# Mutating a minibinder against a bacterial peptidase domain

Our target is a bacterial Peptidase S24/S26A/S26B/S26C domain-containing protein.

Target sequence: MIDEKEVMAYVRMPACFMQGCSEDIVIFRADGGNHFTDYGIYEGMFLFFDRKKRFKKGSLSCYINTAGDERPKYKVSDKSIIGYRHFGRLVLTLRNYEV

Starting binder: NELEFKPLDPAEVLDKVKEYIEEYEKKGLELKKIFVMLDKDGNRIVVLRFVDKDTGDIILIIIKIKKKN

In silico complex, binder last:
Amino acid sequence: MIDEKEVMAYVRMPACFMQGCSEDIVIFRADGGNHFTDYGIYEGMFLFFDRKKRFKKGSLSCYINTAGDERPKYKVSDKSIIGYRHFGRLVLTLRNYEV
Amino acid sequence: NELEFKPLDPAEVLDKVKEYIEEYEKKGLELKKIFVMLDKDGNRIVVLRFVDKDTGDIILIIIKIKKKN
Repeated sequence: MIDEKEVMAYVRMPACFMQGCSEDIVIFRADGGNHFTDYGIYEGMFLFFDRKKRFKKGSLSCYINTAGDERPKYKVSDKSIIGYRHFGRLVLTLRNYEV
Repeated sequence: NELEFKPLDPAEVLDKVKEYIEEYEKKGLELKKIFVMLDKDGNRIVVLRFVDKDTGDIILIIIKIKKKN
């Protein structure tokens, strides 16, 4: 018998892990292959973007495009993307090294 | 390099995750945010972010809702 829903993970992080980060955090899961491996990003990781952090050279950020489609599109980059606005800077990642 | 995200409105999954929210709130956790996105296989990945009221710890409960069909 297979449940249609399952808890994949329970993660408890002491508040000090978020030191320097704002409360305005968006969390996305990296999916669709290994991209930005030179930044240590691999498929399946959870990526934390701080909406109060500005662009920083040498850091990844999430970018948003609301034009030409009803649903927003989100992309990761270390530099500006034509047609996209800066959304938040990557501040934390979670990786399971056994997968 | 192209890494994209396919977020969904949390309202689309509330009826399916309400039991988890209630369960963890009974344990003294306060829900702060819900994030929902599609994975490459069409499953819905739900991240429930809580704060432990006693410690200030951040708790994430990650739920996979399998694609029907």

Every structure and outcome here is computed rather than measured, with each effect drawn from comparing predicted interfaces.

## K40D+I63V

The starting binder is our first reference. Its loop residue K40 hydrogen-bonds through its backbone to target D31 and forms a salt bridge with target E43. I63, on binder strand 4, only brushes the target.

As far as predicted binding goes, K40D+I63V is neutral, so the reference stays. D40 gives up the bridge and sits near the like-charged D31, but hydrogen-bonds to the backbone of target G32. New salt bridges elsewhere may offset the cost, while V63 remains peripheral.

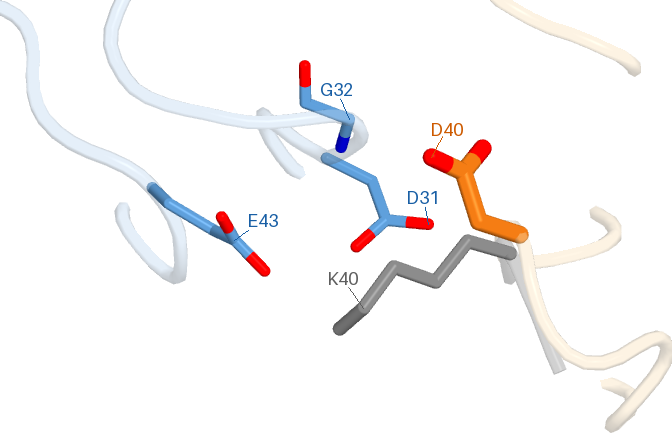
K40D beside target D31, G32 and E43, with the old side chain gray, the new one orange and target residues blue. Only one of the repeated predictions is pictured each time, with dashes for its possible hydrogen bonds; only those that persist from model to model count as bonds in the text.

## E2D+I65L

Near the binder's N-terminus, E2 makes a backbone hydrogen bond to target H35 and a salt bridge to target K75. I65, on strand 4, hardly meets the target.

In terms of modelled binding, E2D+I65L is neither a gain nor a loss, and we leave it behind. D2 trades both links for a backbone pairing with target N34, plausibly an even exchange. L65 stays marginal.

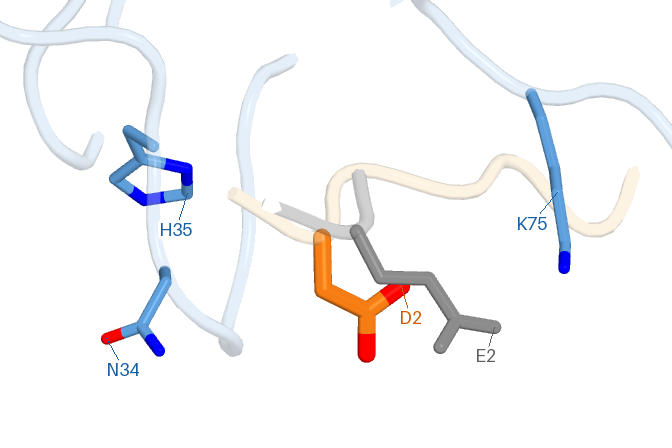
E2D with target N34, H35 and K75.

## F5L+K16E

F5, on binder strand 1, nestles among target F28, F49, C62, Y74 and V76. In the binder's helix, K16 makes a backbone hydrogen bond to target K5.

We log F5L+K16E, and predicted affinity is maintained, leaving the reference unchanged. L5 keeps those neighbors except C62, which suggests that leucine can cover this hydrophobic patch. E16 retains the backbone bond despite approaching the like-charged target D3.

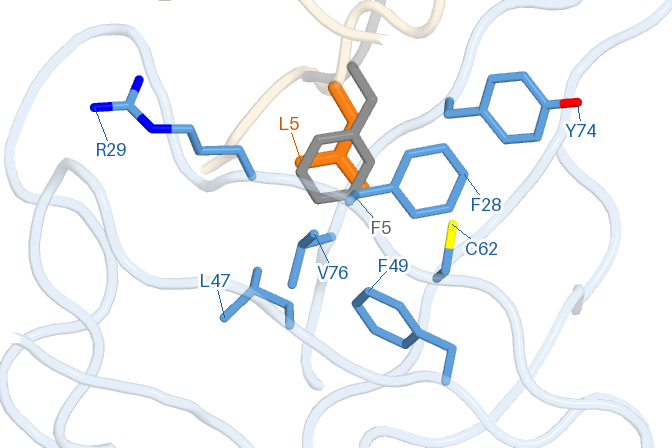
F5L among target residues including F28, F49, C62, Y74 and V76.

## V47I+I59V

Now we turn to binder strands 3 and 4. V47 rests against target I27 and F46, and I59 against target Y10 and R12.

For V47I+I59V we compute tighter binding, and this candidate becomes the reference. Both new residues keep the same partners. Isoleucine's extra carbon may fill the hydrophobic space better, but the contacts don't settle which mutation helps.

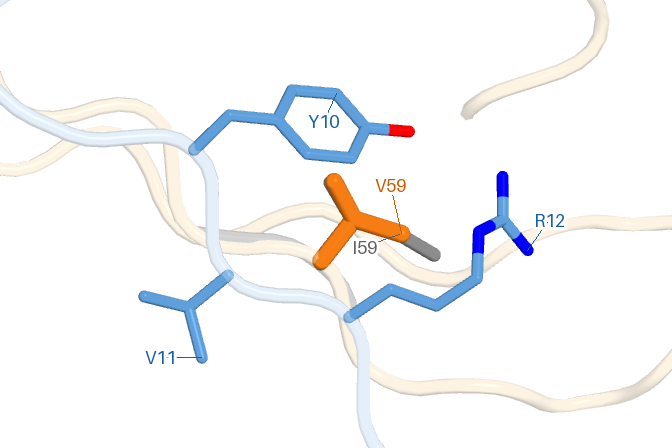
I59V beside target Y10, V11 and R12.

## E2N+G56M

Binder E2 still has its backbone bond to target H35, while G56, on strand 4, just grazes target A15.

The E2N+G56M variant is predicted to bind about as well as the reference, which we keep. Binder N2 pairs with the backbone of target N34, as aspartate does, so a negative charge seems dispensable here. Despite its length, M56 finds no firm contact.

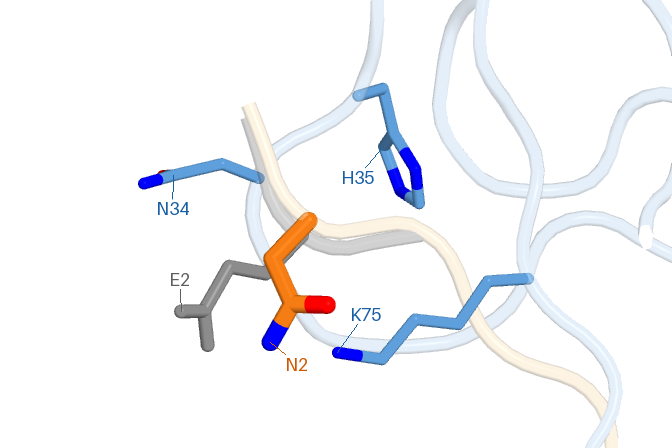
E2N with target N34, H35 and K75.

## F35P+I45V

F35, on binder strand 2, lies across target I25, V26 and I27. I45, on strand 3, touches target M8.

When F35P+I45V is introduced, the modelled complex is far weaker, and we discard the pair. P35 scarcely reaches I25, and V45 has no lasting contact. Proline removes both a broad hydrophobic face and a backbone hydrogen-bond donor, so it may unsettle the strand, though either mutation could contribute.

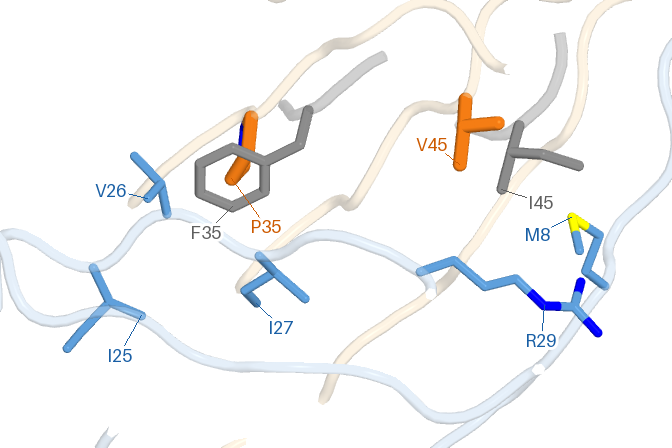
F35P+I45V with target M8, I25, V26, I27 and R29.

## P7A+R49Y

The binder's loop residue P7 leans on target F28 and Y74. R49, on strand 3, only skims target E23, I25 and I27.

As far as predicted binding goes, P7A+R49Y is beneficial, and we carry both forward. A7 keeps both aromatic partners, Y49 settles against I27, and binder K33 gains a hydrogen bond to the backbone of E23. A ring plausibly suits that hydrophobic surface better than a charge, although neither mutation is tested alone.

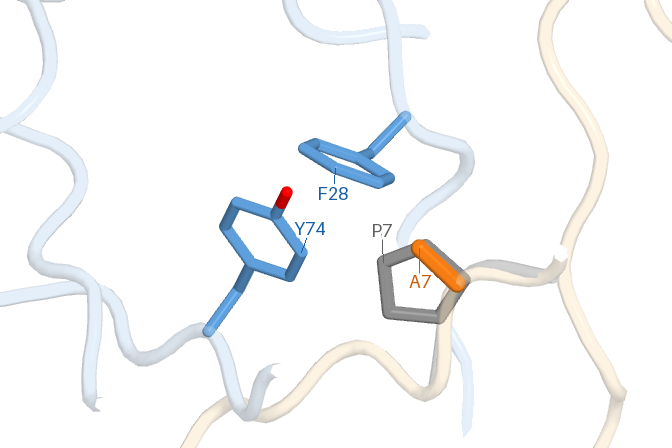
P7A against target F28 and Y74.

## N1Y+E4N

Binder N1 touches target F36 and hydrogen-bonds to its backbone. E4, on strand 1, lies against target K75.

In terms of computed binding, N1Y+E4N is a large step backward, so the reference stands. Y1 spreads over target G33 through F36, moving its hydrogen bond to G33, and N4 still meets K75. But look at the neighbors: binder E2, L3 and F5 lose contacts with target H35, F36 and F49, respectively. The pair may pull this segment out of place.

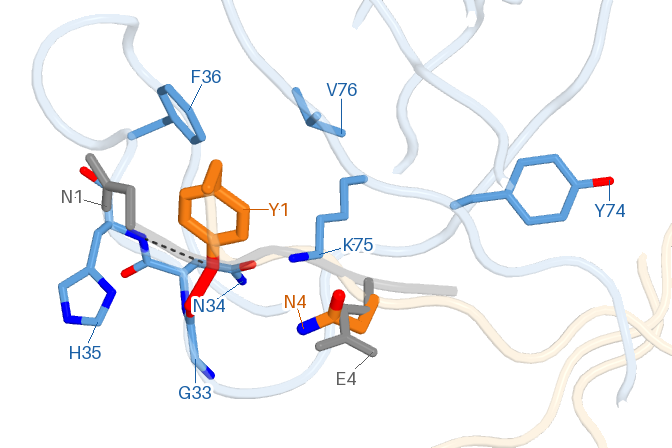
N1Y+E4N near target G33 to F36 and Y74 to V76, with the old binder laid onto the new pose.

## D52Y+L60V+I63H

D52, on binder strand 3, forms a salt bridge with target R12. On strand 4, L60 pairs with the backbone of target V11 and touches target V11 and I27, while I63 contacts target E6.

We log D52Y+L60V+I63H, and predicted affinity worsens sharply, so none is kept. Y52 meets R12 without the charge pairing. V60 holds the backbone bond but packs against target F48 instead, and H63 makes only glancing contact. Lost charge attraction and altered packing probably share the blame.

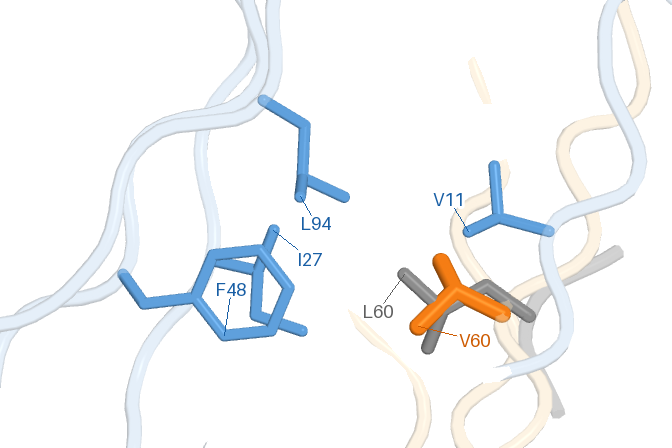
L60V with target V11, I27, F48 and L94.

## E2D+F35N

In the reference, binder E2 links to target H35 and K75, and binder F35 covers target I25 through I27.

For E2D+F35N we compute weaker binding and keep the reference. D2 again pairs with target N34. N35 hydrogen-bonds to the backbone of I27 but packs only against V26. Since E2D appears in an earlier neutral candidate, the lost ring is the likelier cause.

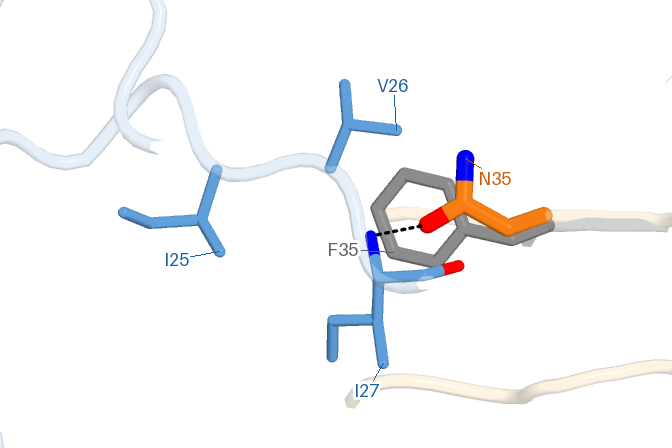
F35N beside target I25, V26 and I27.

## D57E+L60R

On binder strand 4, D57 touches target R12 and M13 and forms a salt bridge with the arginine. L60 lies against target V11 and I27.

The D57E+L60R variant is predicted to be a far worse binder than the reference, and we drop it. Its placement is too uncertain for us to read contacts. Putting a charged arginine among hydrophobic residues is a plausible cause, but D57E may matter too.

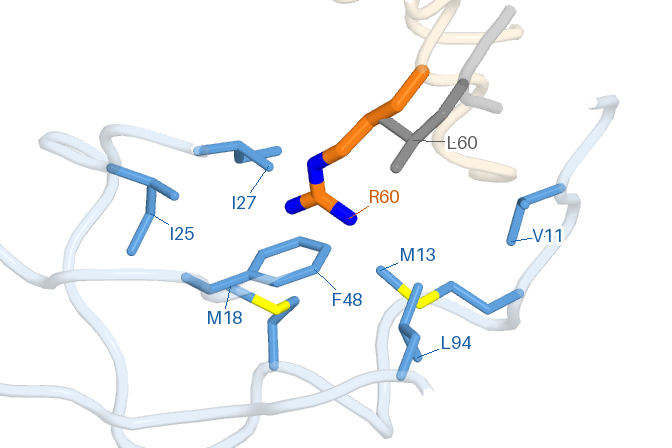
L60R laid onto the earlier design's pose, near target residues including V11, M13, I27 and F48.

## L8K+I58E+K64L

The binder's loop residue L8 touches target R71. On strand 4, I58 contacts target M13 and M18, and K64 contacts target M8; their backbones pair with target M13 and E6, respectively.

When L8K+I58E+K64L is introduced, the predicted complex is much weaker, so the reference holds. Again, no reliable arrangement emerges. Glutamate probably sits poorly between methionines, though we cannot separate the three mutations.

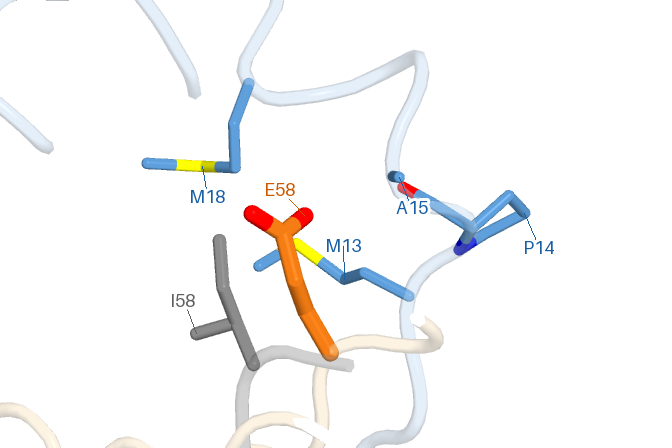
I58E with target M13, P14, A15 and M18.

## E2D+V17I+M37Q

Binder E2 engages target H35 and K75, while V17, in the helix, has no persistent target contact. M37, on strand 2, rests on target F28 and R29.

As far as modelled binding goes, E2D+V17I+M37Q is beneficial, and it becomes the reference. Q37 keeps both partners and adds a hydrogen bond to the backbone of R29. D2 pairs with target N34. I17 stays off the interface, yet nearby binder K16 and E19 gain links to target K5 as binder Y20 loses some contacts. The new hydrogen bond, a shifted helix, or both may explain the gain.

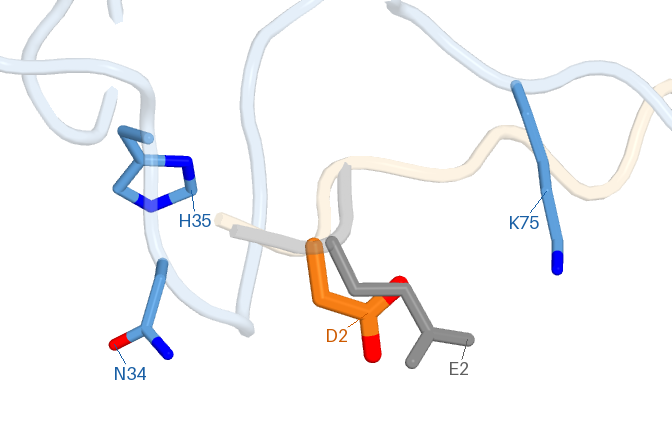
E2D alongside target N34, H35 and K75.

## L29D+I62W

L29, on binder strand 2, only brushes target R12. I62, on strand 4, pairs its backbone with target M8 and A9 and touches both, along with target F46.

In terms of predicted binding, L29D+I62W is a step backward, and we set it aside. D29 gains a salt bridge to R12, and W62 additionally reaches target R29. However, binder F5, A7 and L60 each lose a contact, so accommodating the bulky tryptophan may cost more than the additions return.

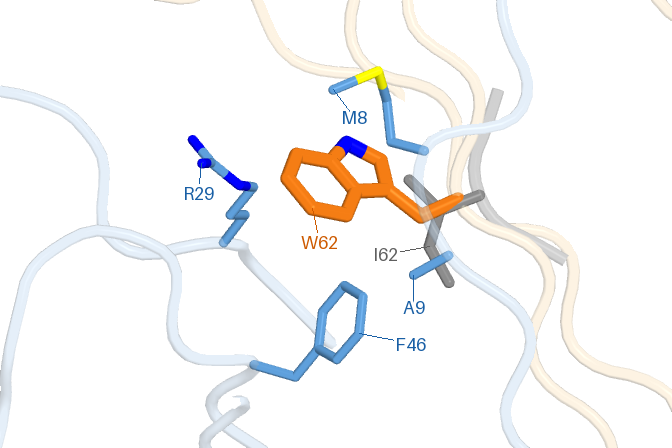
I62W with target M8, A9, R29 and F46.

## Y24Q+R44K

Y24, in the binder's helix, leans against target Y10. R44, on strand 3, has no stable target partner.

We log Y24Q+R44K, and expected affinity is maintained, so the reference remains. Neither new side chain holds onto the target. Salt bridges rearrange elsewhere, suggesting that the tyrosine contact is either minor or compensated.

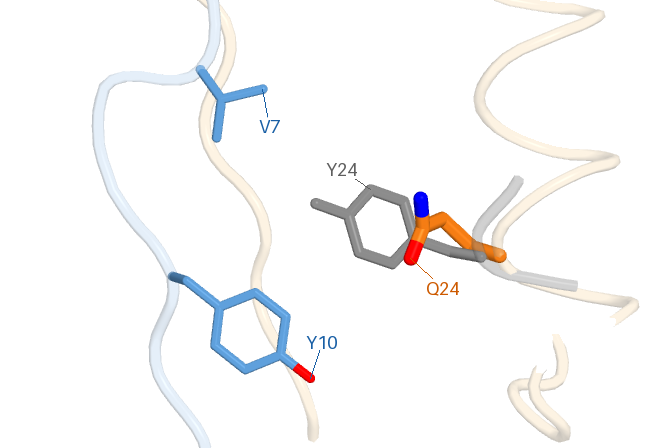
Y24Q near target V7 and Y10.

## F5I+F35M+K64Y

Binder F5 occupies the patch of target F28, F49, C62, Y74 and V76. Binder F35 covers target V26 and I27, and binder K64 pairs with the backbone of target E6.

For F5I+F35M+K64Y we compute weaker binding and keep the reference. M35 retains its partners, and Y64 adds contact with target M8. I5 keeps a backbone bond to Y74 but packs only against F28. Isoleucine, which branches close to the backbone, may reach this patch less well than leucine, although the other mutations could contribute.

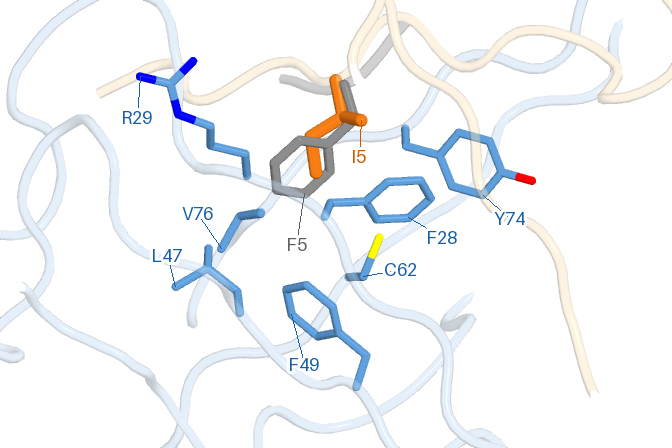
F5I among target residues including F28, F49, C62, Y74 and V76.

## N1D+F35N+K66P

Binder N1 hydrogen-bonds to the backbone of target F36, and binder F35 lies on target V26 and I27. K66, just beyond strand 4, pairs with the backbone of target E4.

The N1D+F35N+K66P variant is predicted to bind far worse than the reference and is not kept. D1 touches F36 without the hydrogen bond, N35 retains only V26, and P66, lacking an amide hydrogen, loses the pairing. These losses probably add up.

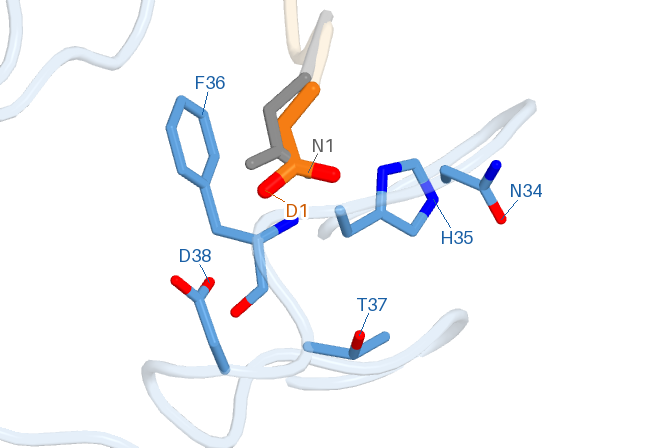
N1D beside target N34, H35, F36, T37 and D38.

## The design with E2D+P7A+V17I+M37Q+V47I+R49Y+I59V

The best design overall carries these seven mutations and is predicted to bind far better than the start, with a confidently modelled interface.

Final binder: NDLEFKALDPAEVLDKIKEYIEEYEKKGLELKKIFVQLDKDGNRIVILYFVDKDTGDIVLIIIKIKKKN

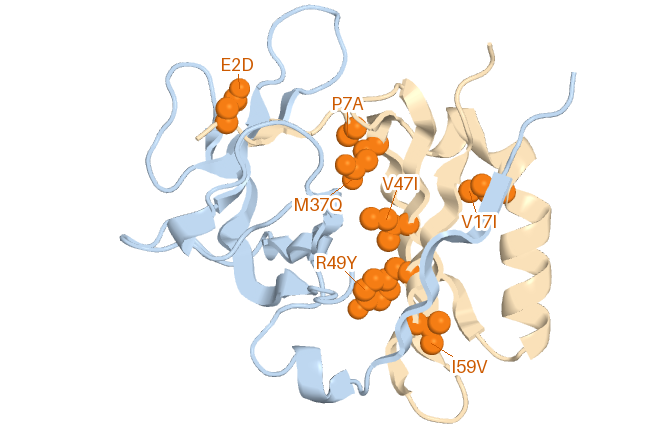
The whole final complex, with the target pale blue, the binder pale orange and side chains that differ from the start as orange spheres.

So what does this target want? Because the mutations always come in groups, each preference is an inference. The predictions favor continuous backbone pairing, with binder positions 58, 60, 62, 64 and 66 running along target M13 back to E4, and binder L3 and F5 pairing with target V76 and Y74.

They also favor well-fitted hydrophobic side chains on the binder: I58, L60 and I62 along strand 4, phenylalanine or leucine at 5, and F35, I47 and Y49 around target I27. The smaller binder residues A7 and V59 suffice. Polar groups fit where they have partners, with binder N1 and Q37 bonding to the target backbone, and binder D52 and D57 facing target R12. Binder positions 2, 24, 40, 44, 56 and 65 appear tolerant of the changes tried.

On the binder, the predictions argue against charges at 58 or 60, proline at 35 or 66, isoleucine at 5, tryptophan at 62, and replacing N1 or F35. They favor keeping the existing pairing and hydrophobic fit over adding a contact at their expense.